# Changing a minibinder against a Chitinophaga DUF4142 protein

The target is a DUF4142 domain-containing protein from Chitinophaga.

Target sequence: MKKTTFFVVVLLGIGMLSSCGNNTQHNRQRETPAESAEAINKADKSIDSLSASFAVNAADDGMMEVAMGKLALEKATDPRVKAFATMSVNDRTKINEELKAIAEKRKIALPSDLSAAGMKAIDKLSQKSGKRFEKEYIAEMVDNHDLDVKDFNNAASNLESISMREWARKTLPIVMMHLDSARAIKNAQ

Starting binder sequence: SPHQTFLARVAAQSFFVYRRAHRIVKAGEGDDDPSETVALLRRLFGRQPDTLRRELRRVERDLAAQ

Co-folded model of the target and the binder:
């Protein structure tokens, strides 16, 4: 069964069964940076919830991609992989700074550190070396950028914030070029 | 229309949640103990009913203003 089908079914099921009571308090012993940002944004009713969701996701993902790219600059030997990692780090650092500036103007809280899942993904990648590292890094970049294209299209179409929509539209071609570059490397591996 | 806007926003929010869930599941693949993955998914999904309620109230306010 495709993972996309599984998640859609789970999300729809949660929506239909959402009256199960309030259990969120017992889960607050140790909030992740993304959860802390989400809580701040939820407390401010003037913040567009969809823009906040996009921004928190994009910030977390962007930090992960920069960290993985820096790891690839350290560990990869294939010149194509190193060139991609250089481009990815440079462009994504700029994208992350732009997102931070827009979020600050809109009073949207962003995570300041990677999520637990993001840290775990980087740790698992770091355990690999040689060609296996390079193959896994590029596979992660293809998979993640495929989802980024969908995220940025979704944001460009549906966010209420004009500045966030236009930024997503401007950024989308860069994400698409990164995806194409990663795919070209993957196909040659 | 307000209800078309609501449906589009629910779909968009659902994809952003899917993106978070996808990262959690993928990071946990191959683990001997899935308990951390399950806990993160439970927290992610447990936070979503509040988001949907906020969007519904928004539609209600927009309709009342017409």
């Amino acid at each position: 069964m495709k993972k996309t089908t599984f998640f859609v079914v789970v999300l729809l099921g949660i929506g239909m069964l959402s009256s199960c009571g309030n259990n969120t308090q017992h889960n607050r012993q140790r909030e992740t940076p993304a959860e802390s940002a989400e809580a701040i944004n939820k407390a401010d009713k003037s913040i567009d919830s969809l823009s906040a969701s996009f921004a928190v996701n994009a910030a977390d993902d962007g930090m992960m991609e920069v960290a993985m790219g820096k790891l690839a600059l350290e560990k990869a030997t294939d010149p194509r992989v190193k060139a991609f990692a250089t481009m990815s780090v440079n462009d994504r650092t700029k994208i992350n700074e732009e997102l931070k500036a827009i979020a600050e103007k809109r009073k949207i809280a962003l995570p300041s550190d990677l999520s637990a899942a993001g840290m775990k993904a980087i740790d698992k990648l770091s355990q690999k070396s040689g060609k296996r590292f390079e193959k896994e890094y590029i596979a992660e970049m293809v998979d993640n950028h495929d989802l980024d294209v969908k995220d940025f299209n979704n944001a460009a179409s549906n966010l209420e914030s004009i500045s966030m929509r236009e930024w997503a539209r401007k950024t989308l071609p860069i994400v698409m070029m990164h995806l194409d570059s990663a795919r070209a490397i993957k196909n040659a591996q | 229309s307000p209800h078309q806007t609501f449906l589009a926003r629910v779909a968009a929010q659902s994809f952003f949640v899917y993106r978070r869930a996808h990262r959690i599941v993928k990071a946990g693949e191959g683990d001997d103990d899935p308990s951390e993955t399950v806990a993160l998914l439970r927290r992610l999904f447990g936070r979503q009913p509040d988001t949907l309620r906020r969007e519904l109230r928004r539609v209600e306010r927009d309709l009342a203003a017409q």

All structures and binding effects here are computed rather than measured, and only experiments could confirm them.

## Design 1

Q: What does A12->T do in the binder's first helix?

A: It is predicted to weaken binding. Alanine rests against target L50 and N158, with a backbone hydrogen bond to N154. Threonine keeps the L50 contact and hydrogen-bonds to both asparagines, but binder Q13 loses its bond to target S53, and binder R19 its packing against D151. The branched side chain may cost its neighbours more than it adds.

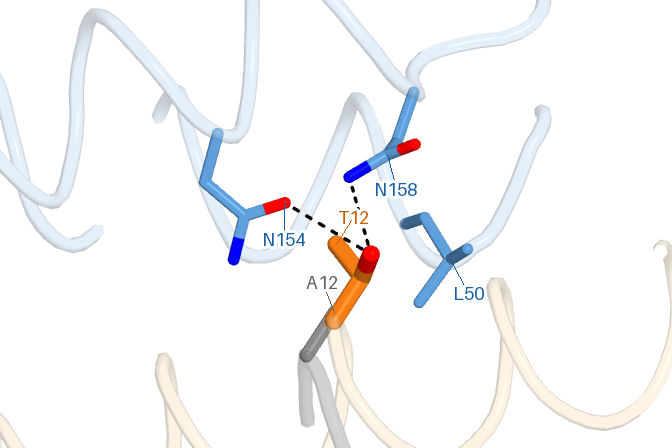
A12->T, with the old side chain in gray, the new one in orange and target L50, N154 and N158 in blue. Only one of the repeated predictions is pictured each time, with dashes for its possible hydrogen bonds; the text counts only contacts that most of the models share.

## Design 2

Q: How do S14->I, F15->K, F16->G and R19->K fare together in the first helix?

A: They rank far worse, and the binder cannot be placed reliably. In the working design, F15 lies against target K150 and D151, F16 covers a patch around L50 and F54, and R19 pairs with an acidic cluster. Stripping away the aromatic rings probably costs buried surface, though no single change can be blamed.

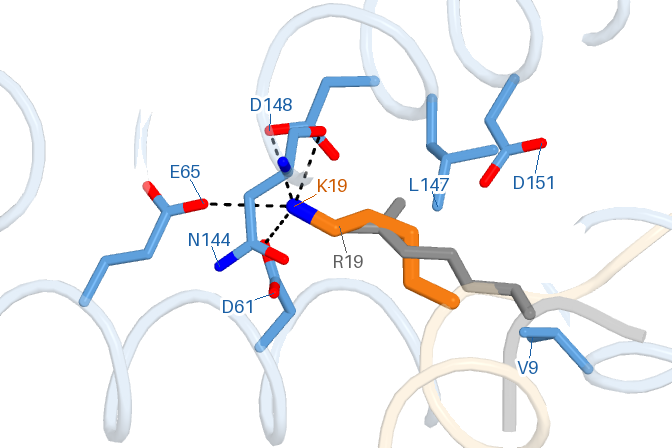
R19->K among target residues including D61, N144, D148 and D151.

## Design 3

Q: What happens with G28->Q, at the end of the first helix?

A: It comes out behind in the prediction. Glycine only grazes target K120 and K124, whereas glutamine leans on K120 and hydrogen-bonds to it. However, the binder shifts, its R19 loses a bond to the target's N144 backbone, and its R47 loses a salt bridge to E35. Those losses may outweigh the gain.

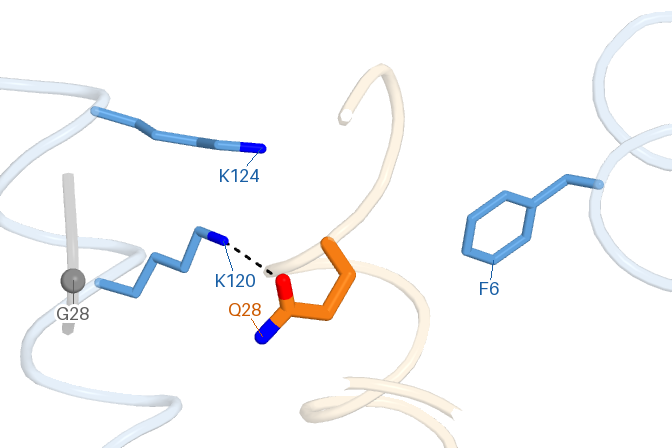
G28->Q near target K120 and K124, with the old binder laid onto the new pose.

## Design 4

Q: What is the effect of R9->Y in the first helix?

A: The change is predicted to be deleterious. Arginine forms a salt bridge with target D48 and lies along L50, while tyrosine finds no lasting partner. The binder also moves, losing contacts with target D151 and E35. A long, positive side chain appears to suit this acidic spot better than a neutral ring.

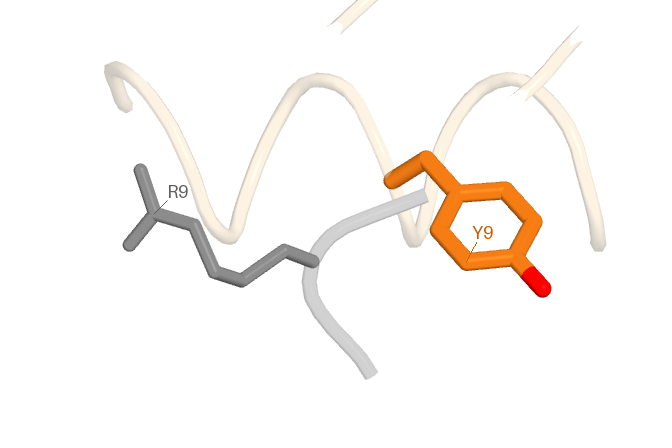
R9->Y, with the old binder laid onto the new pose and no target residue near enough to draw.

## Design 5

Q: How does K26->R, late in the first helix, compare with the working design?

A: It ranks worse. Lysine makes a salt bridge with target D143, and the arginine version yields no trustworthy structure to compare. Since both are positive, side-chain shape may matter here as well as charge.

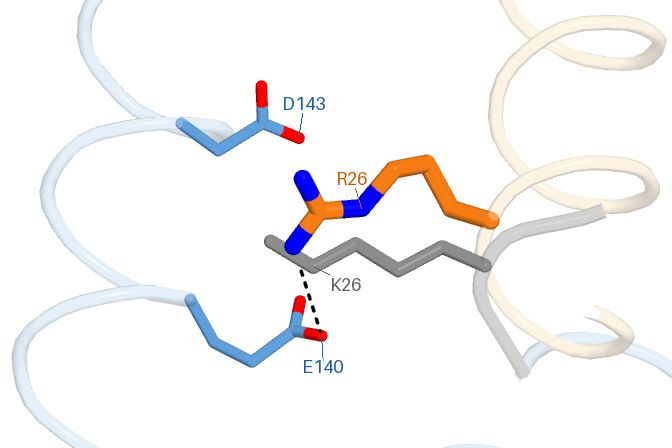
K26->R beside target E140 and D143.

## Design 6

Q: What comes of combining R20->V and H22->E in the first helix with R43->P and E55->H in the second?

A: The set is predicted to impair binding severely, leaving the complex uncertain. Beforehand, binder R20 touches target N57, H22 touches L147, R43 pairs with E35, and E55 hydrogen-bonds to S49. Proline could both distort the helix and remove a salt bridge, and glutamate brings negative charge toward an acidic surface, but these effects cannot be separated.

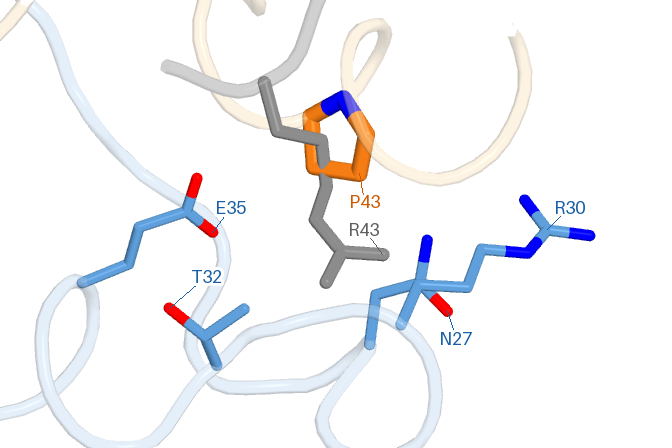
R43->P with target N27, R30, T32 and E35.

## Design 7

Q: What about D31->H in the loop, plus F45->W, Q48->N and R54->V in the second helix?

A: This design comes out far behind, with no dependable binding geometry. Binder D31 originally pairs with target K120 and K124, F45 sits against L11 and I14, and R54 bonds to the I47 backbone; binder Q48 has no stable partner. Losing the loop's negative charge is one plausible cause among several.

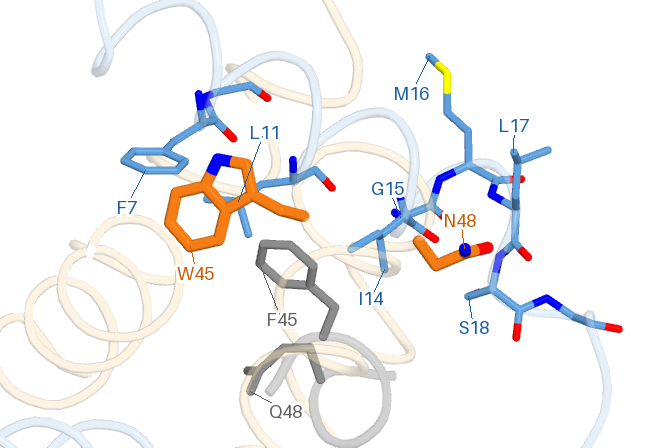
F45->W and Q48->N laid onto the earlier pose, near target residues including L11, I14 and S18.

## Design 8

Q: How does the binder respond to R47->D in its second helix?

A: Predicted binding weakens greatly. Arginine forms salt bridges with target E31, E35 and E38. The aspartate version has no reliable placement, but a negative charge facing those glutamates would be expected to turn attraction into repulsion.

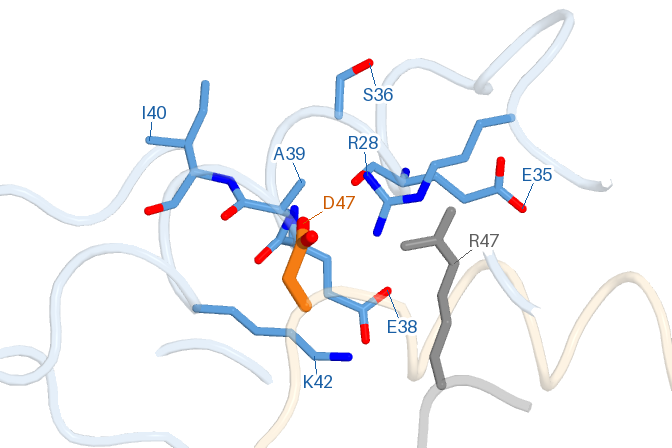
R47->D laid onto the earlier pose, near target residues including E35, E38 and K42.

## Design 9

Q: Where does R23->F, in the first helix, rank?

A: It ranks below the working design. Arginine lies against target M64 and A117, while the phenylalanine complex is too uncertain to interpret. Although those partners are nonpolar, acidic and polar groups lie nearby, which may favor a flexible chain with a charged tip over a rigid ring.

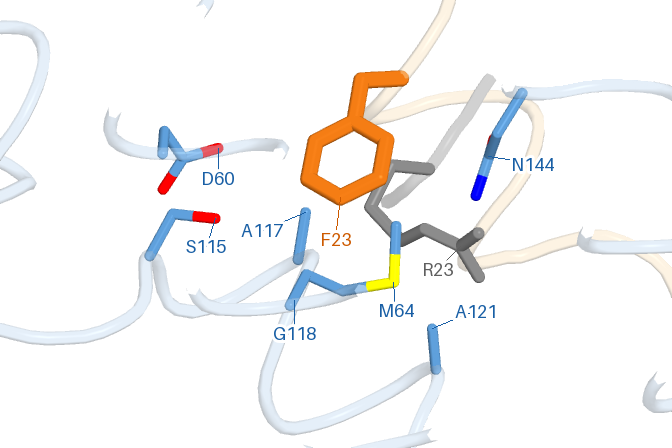
R23->F among target residues including D60, M64, A117 and N144.

## Design 10

Q: What follows from A12->R and F16->P in the first helix, with F45->V and E55->D in the second?

A: The combination is predicted to be about neutral and is not kept. The new R12, V45 and D55 make no persistent target contacts, unlike the residues they replace. P16 retains only target S53 and N57, and the binder shifts, separating its R9 from target D48 and L50. The contacts do not explain why so many losses cost so little.

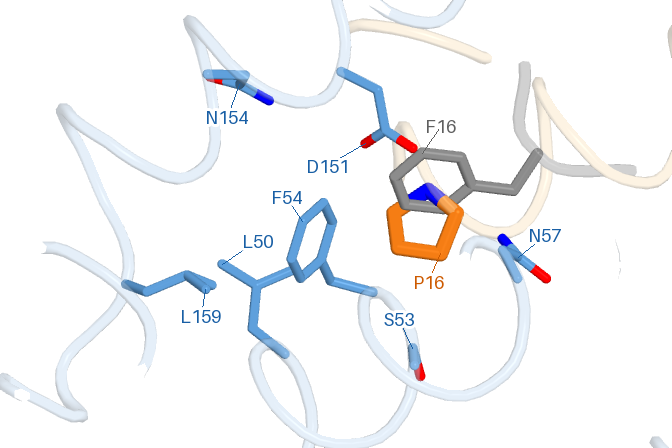
F16->P with target residues including L50, S53, F54 and N57.

## Design 11

Q: What does R19->K do on its own?

A: It is predicted to impair binding, so the starting sequence remains the working design. From the first helix, arginine forms salt bridges with target D61, D148 and D151, hydrogen-bonds to N144 and rests on L147. With lysine the arrangement is uncertain. Its compact amine probably cannot span this network as arginine's broad guanidinium group does.

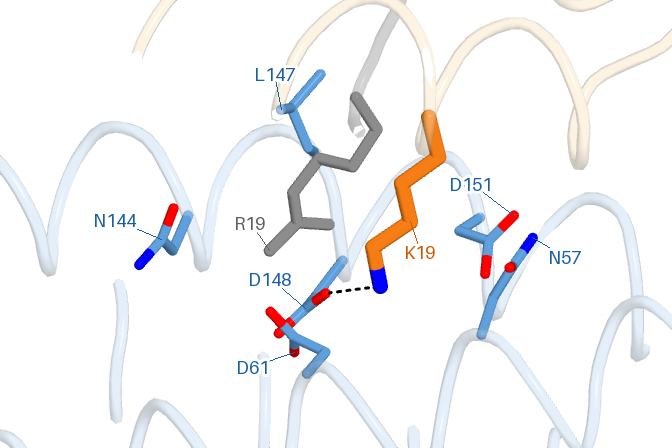
R19->K with target residues including D61, N144, L147, D148 and D151.

## Design 12

Q: How does P49->R fare in the second helix?

A: It is predicted to improve binding and enters the working design. Proline has no lasting target contact, and arginine merely brushes target S18. Binder D31 and E36 even lose salt bridges to target K124 and K120, respectively, so the contacts do not account for the gain. Removing a proline may steady the helix by restoring backbone hydrogen bonding.

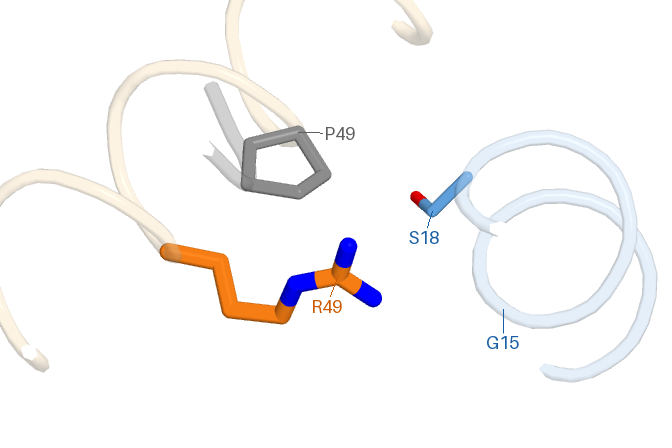
P49->R near target G15 and S18.

## Design 13

Q: What happens with F16->L in the first helix?

A: It comes out ahead in the prediction and is carried forward with R49. Phenylalanine contacts target L50, S53, F54, D151 and N154, whereas leucine settles against S53, F54 and N57. Binder A12 regains target L50 while losing N158, and binder Q13 leaves L50. A somewhat smaller hydrophobic side chain may fit this partly polar patch more comfortably, despite touching less of it.

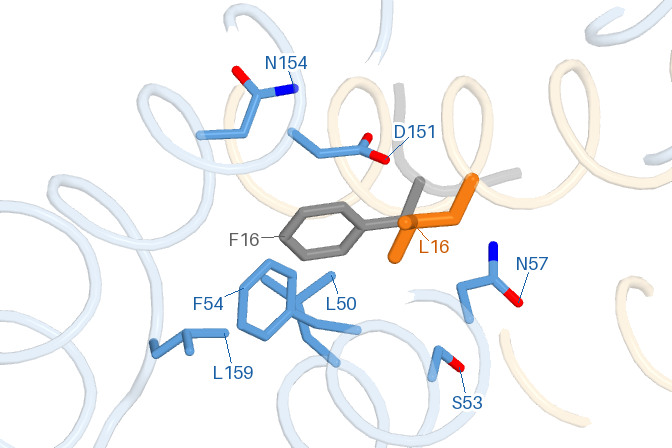
F16->L with target residues including L50, S53, F54 and N57.

## Design 14

Q: What does A12->T do now that the binder carries L16 and R49?

A: It ranks worse and is dropped. Alanine sits against target L50 and N154; threonine keeps L50 and hydrogen-bonds to N154. Binder R9 gains a salt bridge to target E160 but loses its bond to the N158 backbone, and binder Q13 again releases target S53. As in design 1, disturbing the neighbours may offset the new bond.

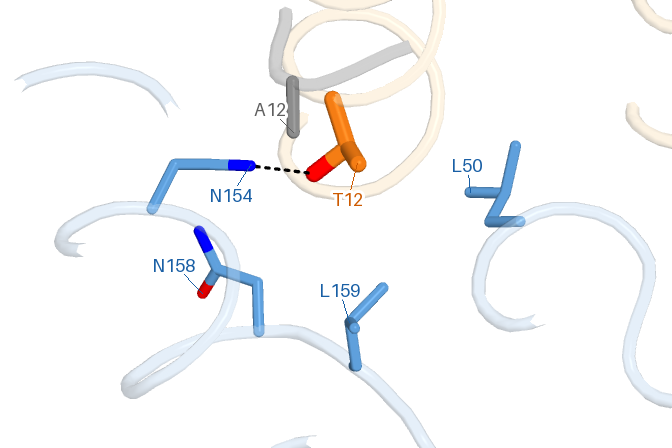
A12->T beside target L50, N154, N158 and L159.

## Design 15

Q: How do A11->D, A12->T and H22->R in the first helix combine with T51->F in the second?

A: Together they are predicted to strengthen binding, and all four join the working design. Binder H22 and T51 scarcely reach the target, but R22 forms a salt bridge with target D143 and F51 lies against L50. Binder T12 adds a hydrogen bond to target N158, while D11 only skims N154, and the binder shifts. The new charge pair and hydrophobic contact are plausible contributors, though neither is tested alone.

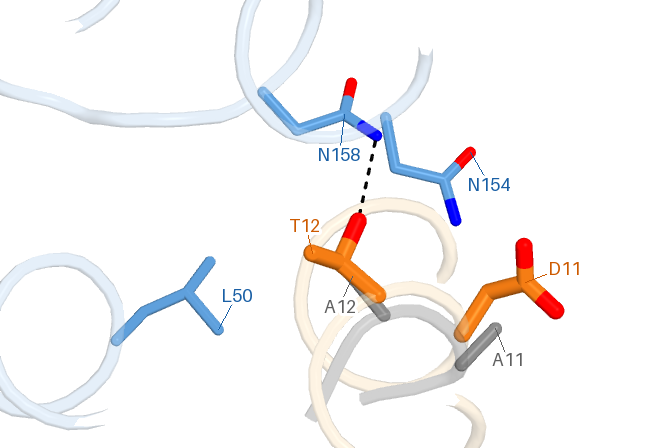
A12->T and A11->D near target L50, N154 and N158.

## Design 16

Q: What is the effect of T12->A in this setting?

A: It is predicted to be roughly neutral, so threonine stays. Alanine keeps the contacts with target L50 and N154 but lacks the hydrogen bond to N158. As the binder shifts, its R9 bonds to the target's N158 backbone, while its R20 and R47 lose salt bridges to E38. This suggests that design 15 owes its gain to some combination of the other three changes.

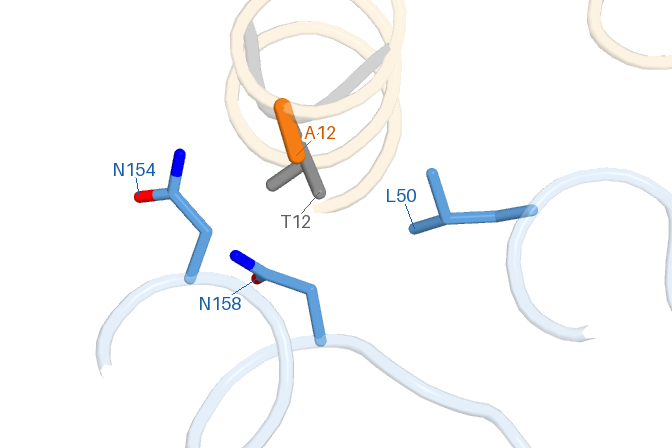
T12->A beside target L50, N154 and N158.

## What this target wants from a binder

Design 15 is the best overall and ranks far better than the start, with a confidently predicted interface. It carries A11->D, A12->T, F16->L, H22->R, P49->R and T51->F.

Final binder sequence: SPHQTFLARVDTQSFLVYRRARRIVKAGEGDDDPSETVALLRRLFGRQRDFLRRELRRVERDLAAQ

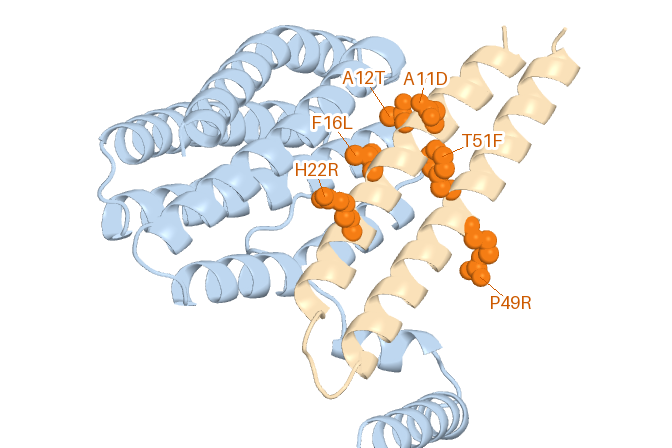
The whole final complex, with the target in pale blue, the binder in pale orange and side chains that differ from the start as orange spheres.

The predictions favor positive side chains facing the target's acidic patches. Single changes support binder R19 at target D61, D148 and D151, binder R47 at E35 and E38, and binder R9 at D48. Binder R22, R23 and K26 extend the pattern to target D143 and E140, while binder D31 supplies the opposite charge for target K120. Shape appears to count too, since arginine is preferred at position 19 and lysine at 26.

Hydrophobic contacts complete the modelled interface. Leucine is favored over phenylalanine at binder position 16, against target S53, F54 and N57. Binder F15 by target L147 and F51 by target L50 also add packing, though neither is tested separately. At position 12, alanine ranks as well as threonine or better, and at 49 arginine is favored over proline.

The predictions argue against a negative charge at binder position 47, aromatic replacements for R9 or R23, and glutamine at 28. An added hydrogen bond does not by itself improve the ranking, and is best weighed against what the rest of the interface gives up.